An exposed phenylalanine, next to a pair of methionines on a helix, was the most distinctive residue of the site studied here. The target was an HTH LysR-type domain-containing protein from an unclassified Acinetobacter, possibly a single domain of it, and the binder was a nanobody (VHH). All structures were modelled, so every effect on binding should be read as a prediction and not a measurement.

Target sequence: MDRNLQFLAPLNGINEKRLRYFYTVMMFGSMRKAADILNIEQSAMSRQIQLFESELKINLFKRKGRHIIPTEAAYLVLEYFKENKNRENELFDSLT

Starting nanobody: EVQLVESGGGLVQAGGSLRLSCVASGISLDDNAMAWYRQPPGNERDWVATIFGNKAYYADSVKGRFTVSRDNAKNTLYLQMNSLEPEDTATYYCWDVTKVIWGQGTLVTVSS

A model of the two together, with the target as the first chain:
């Protein structure tokens, strides 16, 4: 196995669907509103967020009753993926 | 380079109103989903409102009292806050969801 592929495995192994679901919850501040926007059941949204948290081995949201609040880790995860996209764009700009 | 600068915060009596502004440079607000978040003292940041396309979405706690809007000519996002309550006391941040860029925040203090 290529050593570079091993270091990138968690990033390359990130489920794009779950990442999209995570961003939508952050964008609209609620599992219910995000599920409505994506035209899926709220239980399916909640399950996908739980799977994403398990995949990353971190808690992205905490619950207060029926309300959810992003953890500090959620904001760090957003920043991490933004920086990776920026690095990808810089690479492609350099190759052209 | 992309910057978001919030302004318009201050001290206001309960029942009062404020209008927050978020001026963007280096990007067009037309192309992006934009949101307001707030962080009460000693608490986590929490979602307030989102404008996406021609639609606005609000947290239940502010619905009917707050209005988010956008002025394309000024590249500015607004949050009109009416009927303010002490629980609205927080630092308010605008957020470009797509670019994952936050402003510095503007403090709103609502006294009883």
């Amino acid at each position: 196995m290529d050593r570079n592929l091993q270091f990138l495995a968690p990033l390359n192994g990130i489920n794009e669907k779950r990442l999209r679901y995570f961003y939508t919850v952050m964008m609209f501040g609620s599992m219910r509103k995000a599920a409505d926007i994506l035209n899926i059941e709220q239980s399916a949204m909640s399950r996908q967020i739980q799977l994403f948290e398990s995949e990353l081995k971190i808690n992205l949201f905490k619950r207060k009753g029926r309300h959810i609040i992003p953890t500090e880790a959620a904001y760090l995860v957003l920043e991490y993926f933004k920086e990776n996209k920026n690095r990808e764009n810089e690479l492609f700009d350099s190759l052209t | 380079e992309v910057q978001l600068v919030e302004s318009g915060g201050g001290l206001v009596q309960a029942g009062g109103s404020l209008r927050l502004s978020c001026v963007a440079s280096g990007i067009s607000l037309d192309d992006n989903a934009m949101a307001w978040y707030r962080q009460p003292p000693g608490n986590e940041r929490d979602w307030v409102a989102t404008i996406f396309g021609n639609k606005a979405y609000y947290a239940d706690s502010v619905k009917g009292r707050f209005t988010v809007s956008r002025d394309n000519a000024k590249n500015t996002l607004y949050l009109q806050m009416n009927s303010l309550e002490p629980e609205d006391t927080a630092t308010y941040y605008c957020w470009d969801v797509t670019k994952v860029i936050w402003g510095q925040g503007t403090l709103v203090t609502v006294s009883s």

Residues were numbered sequentially along each chain, without an antibody numbering scheme. In the starting model, the nanobody's CDR2 lay against target F28 and I37, and its CDR3 against target M26, M27, L78 and K82. Framework residues also took part, notably through salt bridges to target K33 and K62. Each design carried one substitution in the best binder so far, termed the parent.

## Design 1: Y57G

Y57, in the binder's CDR2, rested against target F28 and I37 and was replaced by glycine. Computationally, the binder carrying Y57G bound very unfavorably compared with the parent. No reliable complex was obtained. Glycine has no side chain, so the substitution probably uncovered these hydrophobic target residues and also made the binder's backbone more flexible.

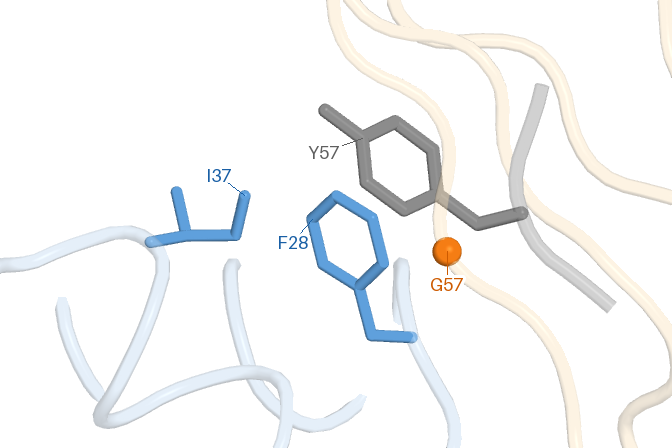
Y57G beside target F28 and I37, with the old side chain in gray, the new one in orange and target residues in blue. Here and below, any dashes link polar atoms that lie close in one sampled model; only those that persist from model to model count as bonds in the text.

## Design 2: V100Y

In CDR3, V100 packed against target L78 and K82, with its backbone hydrogen-bonded to K82. The V100Y variant's predicted grip on the target was looser than the parent's. The tyrosine reached target Y23, F81, K82 and K85 but gave up the L78 contact and the hydrogen bond. Elsewhere, binder V97 gained packing and a backbone bond with target Y23, and binder Y58 a backbone bond with target K33. The ring was probably too large to sit where valine had, and the wider contacts did not compensate.

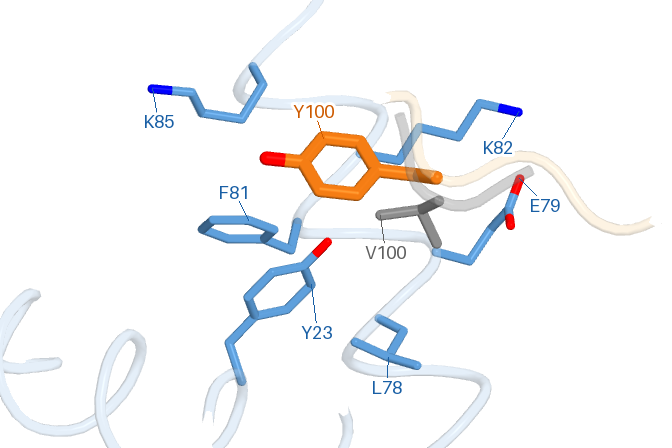
V100Y with target Y23, L78, E79, F81, K82 and K85.

## Design 3: F52Y

F52, in CDR2, only grazed target F28. It seemed from the models that the F52Y variant bound more strongly than the parent. The tyrosine packed properly against F28, and this fuller cover of an exposed ring may explain the gain, since the added hydroxyl made no evident hydrogen bond to the target. F52Y was carried forward.

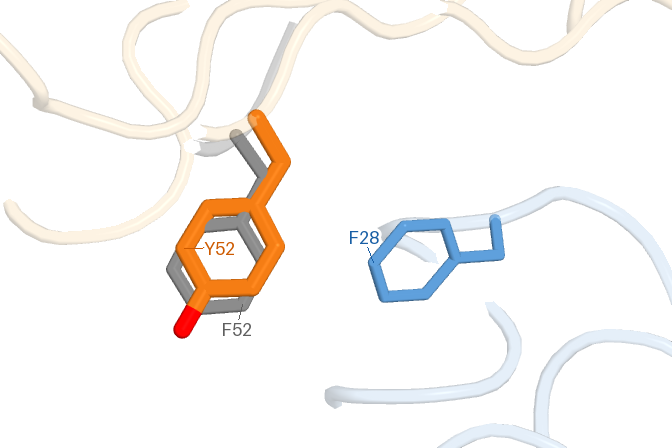
F52Y beside target F28.

## Design 4: V100E

Binder V100, the neighbor of target L78 and K82, was changed to glutamate. Computationally, the V100E binder compared very poorly with the parent, and it could not be placed on the target with confidence. Although the nearby lysine might appear to invite an acid, burying a carboxylate against L78 would probably cost more than a salt bridge could repay.

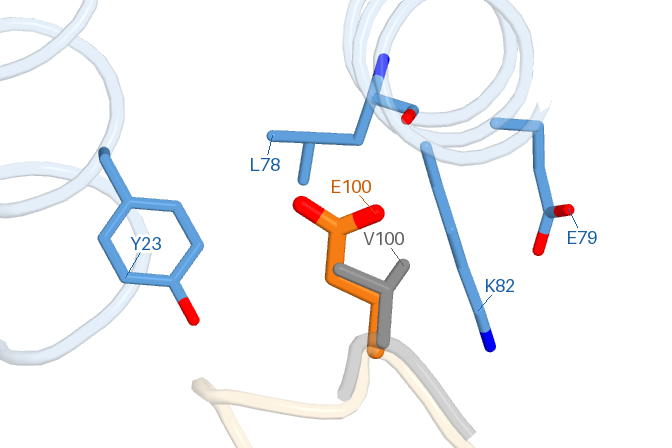
V100E with target Y23, L78, E79 and K82.

## Design 5: V97N

V97, in CDR3, packed against target M27. The V97N variant's modelled grip was much looser than the parent's, and no dependable binding mode emerged. Asparagine is close to valine in size, but its amide needs hydrogen-bond partners, which a methionine side chain supplies poorly. Polarity was therefore the likely problem.

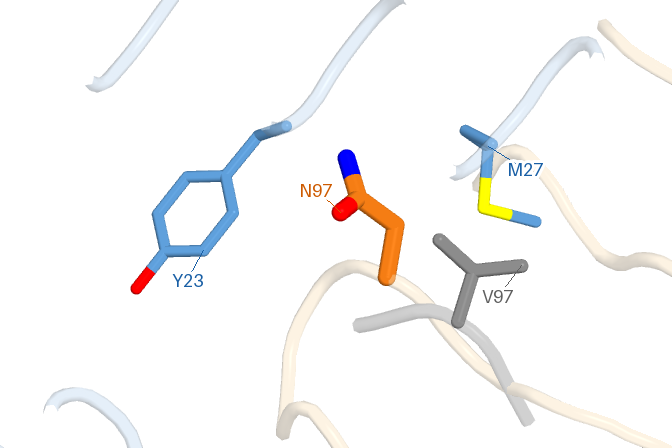
V97N with target Y23 and M27.

## Design 6: Y57T

Threonine replaced the CDR2 tyrosine that covered target F28 and I37. It appeared that the Y57T variant would bind far less strongly than the parent. T57 touched only target K33, suggesting that a short side chain could not reach the hydrophobic pair.

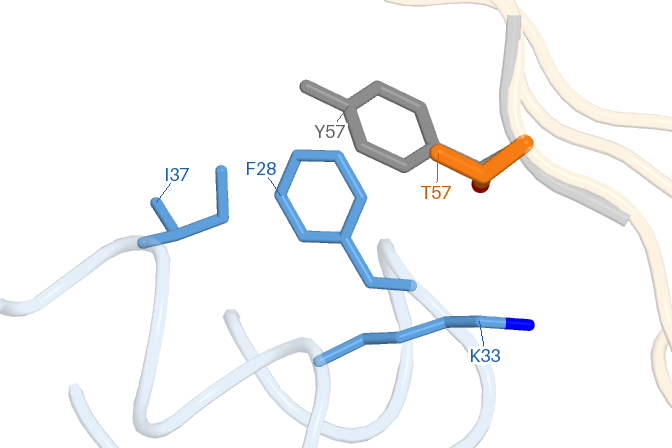
Y57T with target F28, K33 and I37.

## Design 7: V100A

V100A trimmed the CDR3 side chain that lay against target L78 and K82 to a methyl group. In the calculations, this binder bound much less favorably than the parent, and its position on the target was uncertain. Because alanine introduced neither charge nor bulk, the result suggested that valine's hydrophobic volume was itself needed.

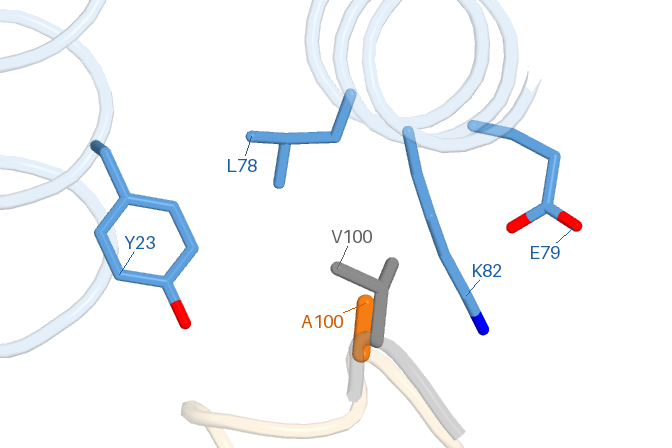
V100A with target Y23, L78, E79 and K82.

## Design 8: Y57M

Binder Y57, in contact with target F28 and I37, was exchanged for methionine. The variant's computed hold on the target was far weaker than the parent's. M57 still reached both residues and added target K33, so the contacts alone did not explain the loss. A flexible chain may have been a poor substitute for a broad, rigid ring against F28.

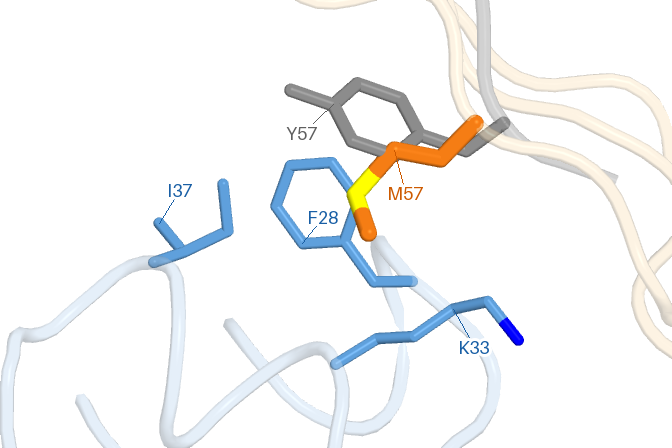
Y57M with target F28, K33 and I37.

## Design 9: Y57R

Y57R put a long, positively charged side chain in place of the ring lying on target F28 and I37. The models suggested that this variant bound far less strongly than the parent, and they gave no trustworthy arrangement of the complex. Besides removing the aromatic ring, the substitution would have brought a positive charge near target K33, where repulsion may have added to the cost.

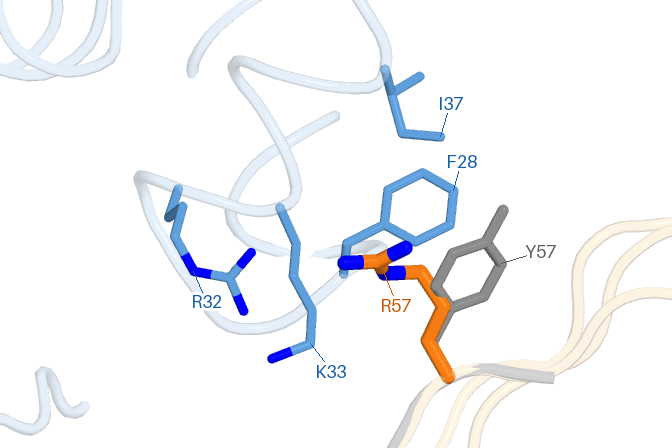
Y57R laid onto the parent's pose, with target F28, R32, K33 and I37.

## Design 10: V100D

Aspartate was substituted for binder V100, which adjoined target L78 and K82. Computationally, the binder carrying V100D fell far short of the parent, with no well-defined complex. As with glutamate, the likely cause was a charge at a position that needed nonpolar packing.

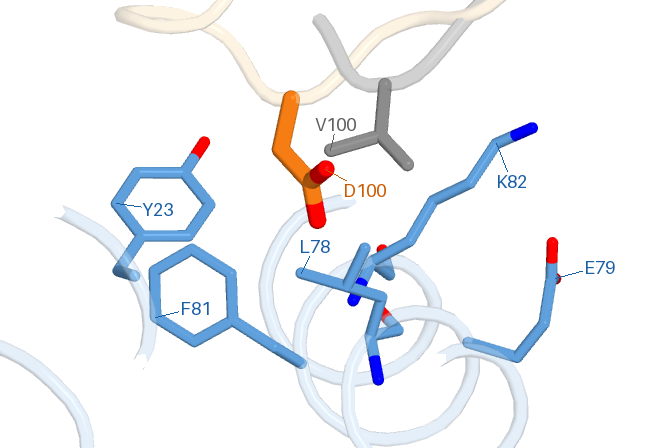
V100D with target Y23, L78, E79, F81 and K82.

## Design 11: K99Q

K99, in CDR3, made only marginal contact with target K82. The K99Q variant's predicted grip was neither tighter nor looser than the parent's. Q99 formed a hydrogen bond to K82 through its backbone, but neither this bond nor the removal of a positive charge brought a clear benefit. The substitution was not retained.

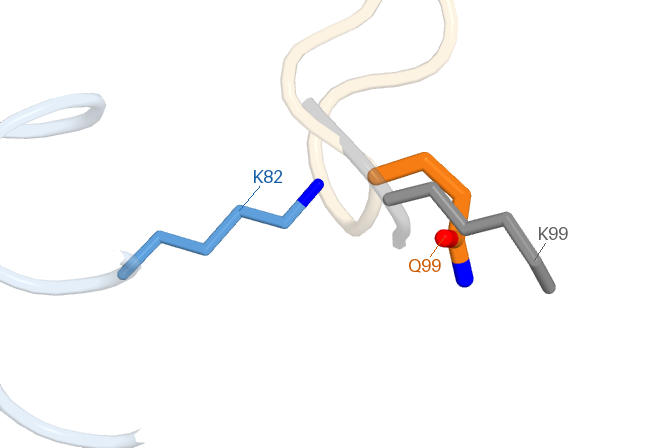
K99Q beside target K82.

## Design 12: Y57L

Leucine took the place of binder Y57 over target F28 and I37. It seemed from the calculations that the Y57L variant bound much less strongly than the parent. L57 touched target F28 and K33 but not I37, while binder V100 picked up target Y23. Together with the methionine result, this implied that hydrophobicity alone was insufficient and that tyrosine's shape and reach mattered.

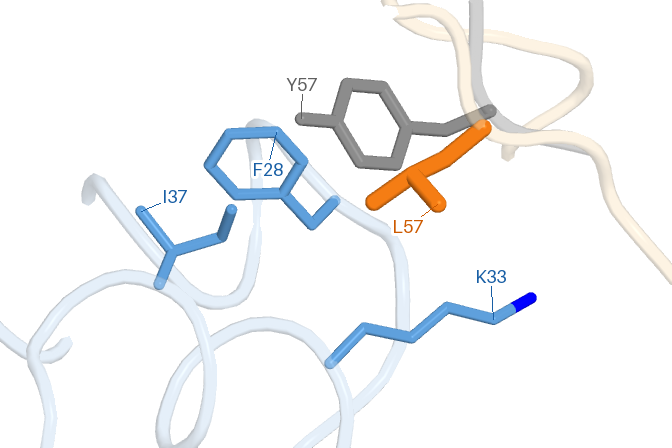
Y57L with target F28, K33 and I37.

## Design 13: Y58L

Y58, the next CDR2 residue, merely brushed target K33. Computationally, the binder carrying Y58L bound comparably to the parent. Leucine was just as peripheral, although binder V100 again gained contact with target Y23. The side chain at position 58 apparently contributed little to the interface, and the parent was kept.

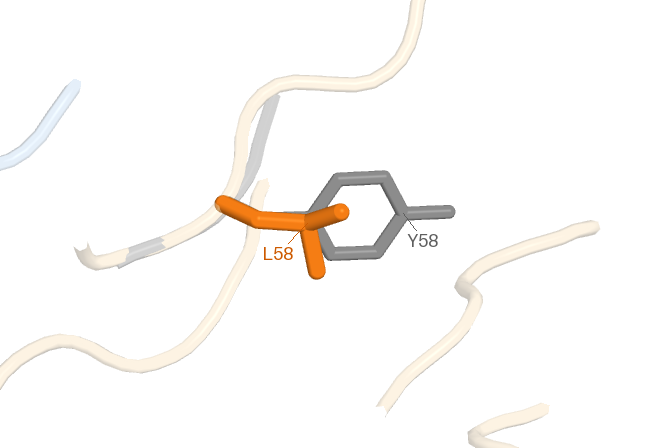
Y58L, with no target residue close enough to be drawn.

## Design 14: K99N

Binder K99, at the fringe of target K82, was changed to asparagine. The K99N variant's modelled grip was tighter than the parent's. N99 itself still hardly touched K82, and the contact gained was elsewhere, between binder Y52 and target M27. Local contacts thus did not explain the improvement. Loss of charge alone was an unlikely cause, given that glutamine had made no difference, but asparagine may have favored a better CDR3 conformation. K99N was carried forward alongside F52Y.

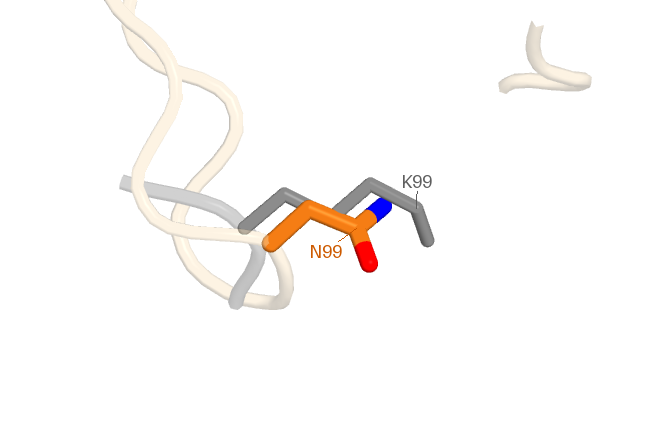
K99N, with no target residue near enough to be shown.

## Design 15: Y52V

Binder Y52, which now lay against both target M27 and F28, was replaced by valine. It appeared that the Y52V variant would bind about as strongly as the parent. V52 kept the F28 contact and lost that with M27. Packing on F28, which the original phenylalanine had scarcely achieved, therefore seemed more important here than an aromatic ring or a hydroxyl. Tyrosine was retained.

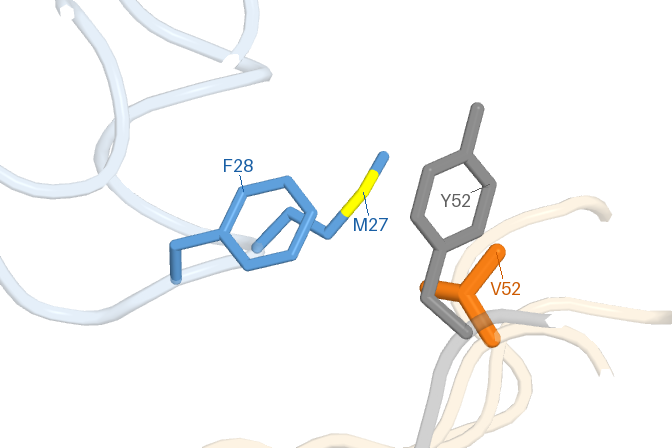
Y52V with target M27 and F28.

## Design 16: V100I

In the current parent, V100 touched target Y23 as well as L78 and K82, and its backbone still bonded to K82. Computationally, the binder carrying V100I bound favorably compared with the parent. Isoleucine preserved all of these interactions and extended to target F81. It kept valine's β-branched shape and added a single carbon, probably filling space that valine had left open without the displacement seen with tyrosine. V100I was carried forward.

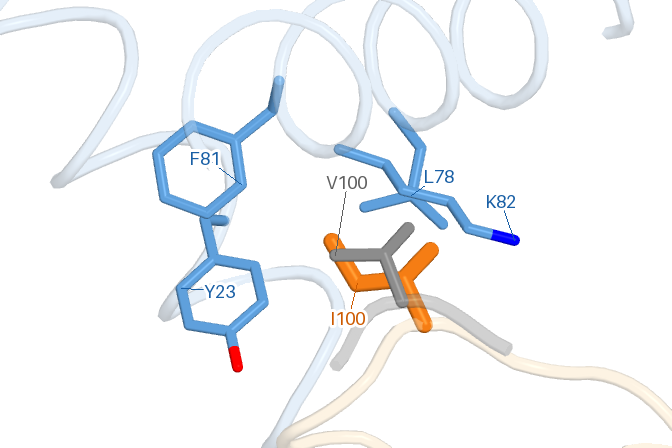
V100I with target Y23, L78, F81 and K82.

## Design 17: V97W

Binder V97 now packed against target Y23 and M27 and formed a backbone hydrogen bond to Y23. The V97W variant's predicted grip was far looser than the parent's. Tryptophan kept these interactions and added target T24, while binder W95 gained packing on target Y23 and binder D46 on target H67. However, the backbone bond from binder I100 to target K82 was lost. The bulky indole may have pushed CDR3 out of its preferred position, and the substitution was discarded.

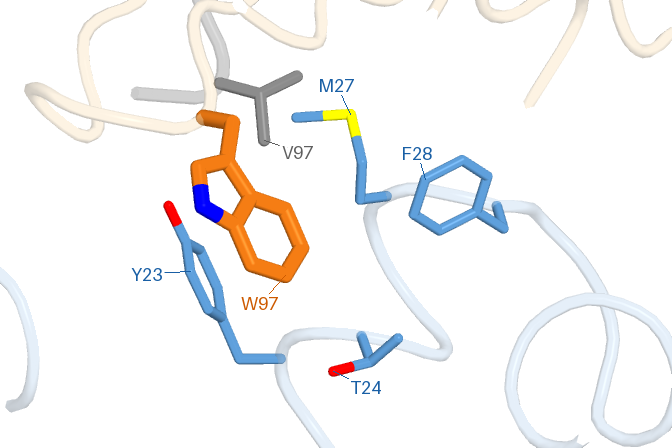
V97W with target Y23, T24, M27 and F28.

## The resulting binder and its interface

The best binder overall was design 16, which combined F52Y, K99N and V100I. It was predicted to bind far better than the starting nanobody, and its interface was modelled with confidence.

Final sequence: EVQLVESGGGLVQAGGSLRLSCVASGISLDDNAMAWYRQPPGNERDWVATIYGNKAYYADSVKGRFTVSRDNAKNTLYLQMNSLEPEDTATYYCWDVTNIIWGQGTLVTVSS

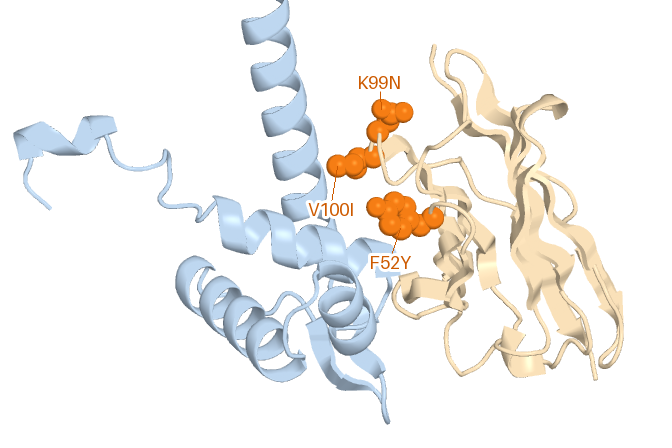
The final complex, with the target in pale blue, the binder in pale orange and the side chains that differ from the start as orange spheres.

The framework supplied much of this interface. Binder Y37, R45 and W102 gathered on target Y75, W47 covered target F28, G29 and K33, and E44 formed a salt bridge with target K62. Binder Y37 and the CDR2 residue T50 hydrogen-bonded to the target backbone at M26 and M27, respectively, and the CDR3 residue W95 packed against target M26, M27 and L78. None of these positions was varied, so their individual importance remained untested.

Among the positions varied, the predictions favored closely fitted, largely nonpolar side chains on two helical patches. Over target F28 and I37, they favored tyrosine at binder position 57, where no small, aliphatic or charged replacement came close. This was supported by a residue at 52 that packed on F28, either tyrosine or valine. In CDR3, they favored a compact valine at 97 against target Y23 and M27, and isoleucine at 100 against target Y23, L78, F81 and K82, with the backbone bond to K82 intact. The peripheral positions 58 and 99 were more tolerant, with asparagine preferred at 99. The predictions argued against acids or a smaller side chain at 100, a polar amide at 97, and large aromatic rings at either position, even when those rings touched more of the target.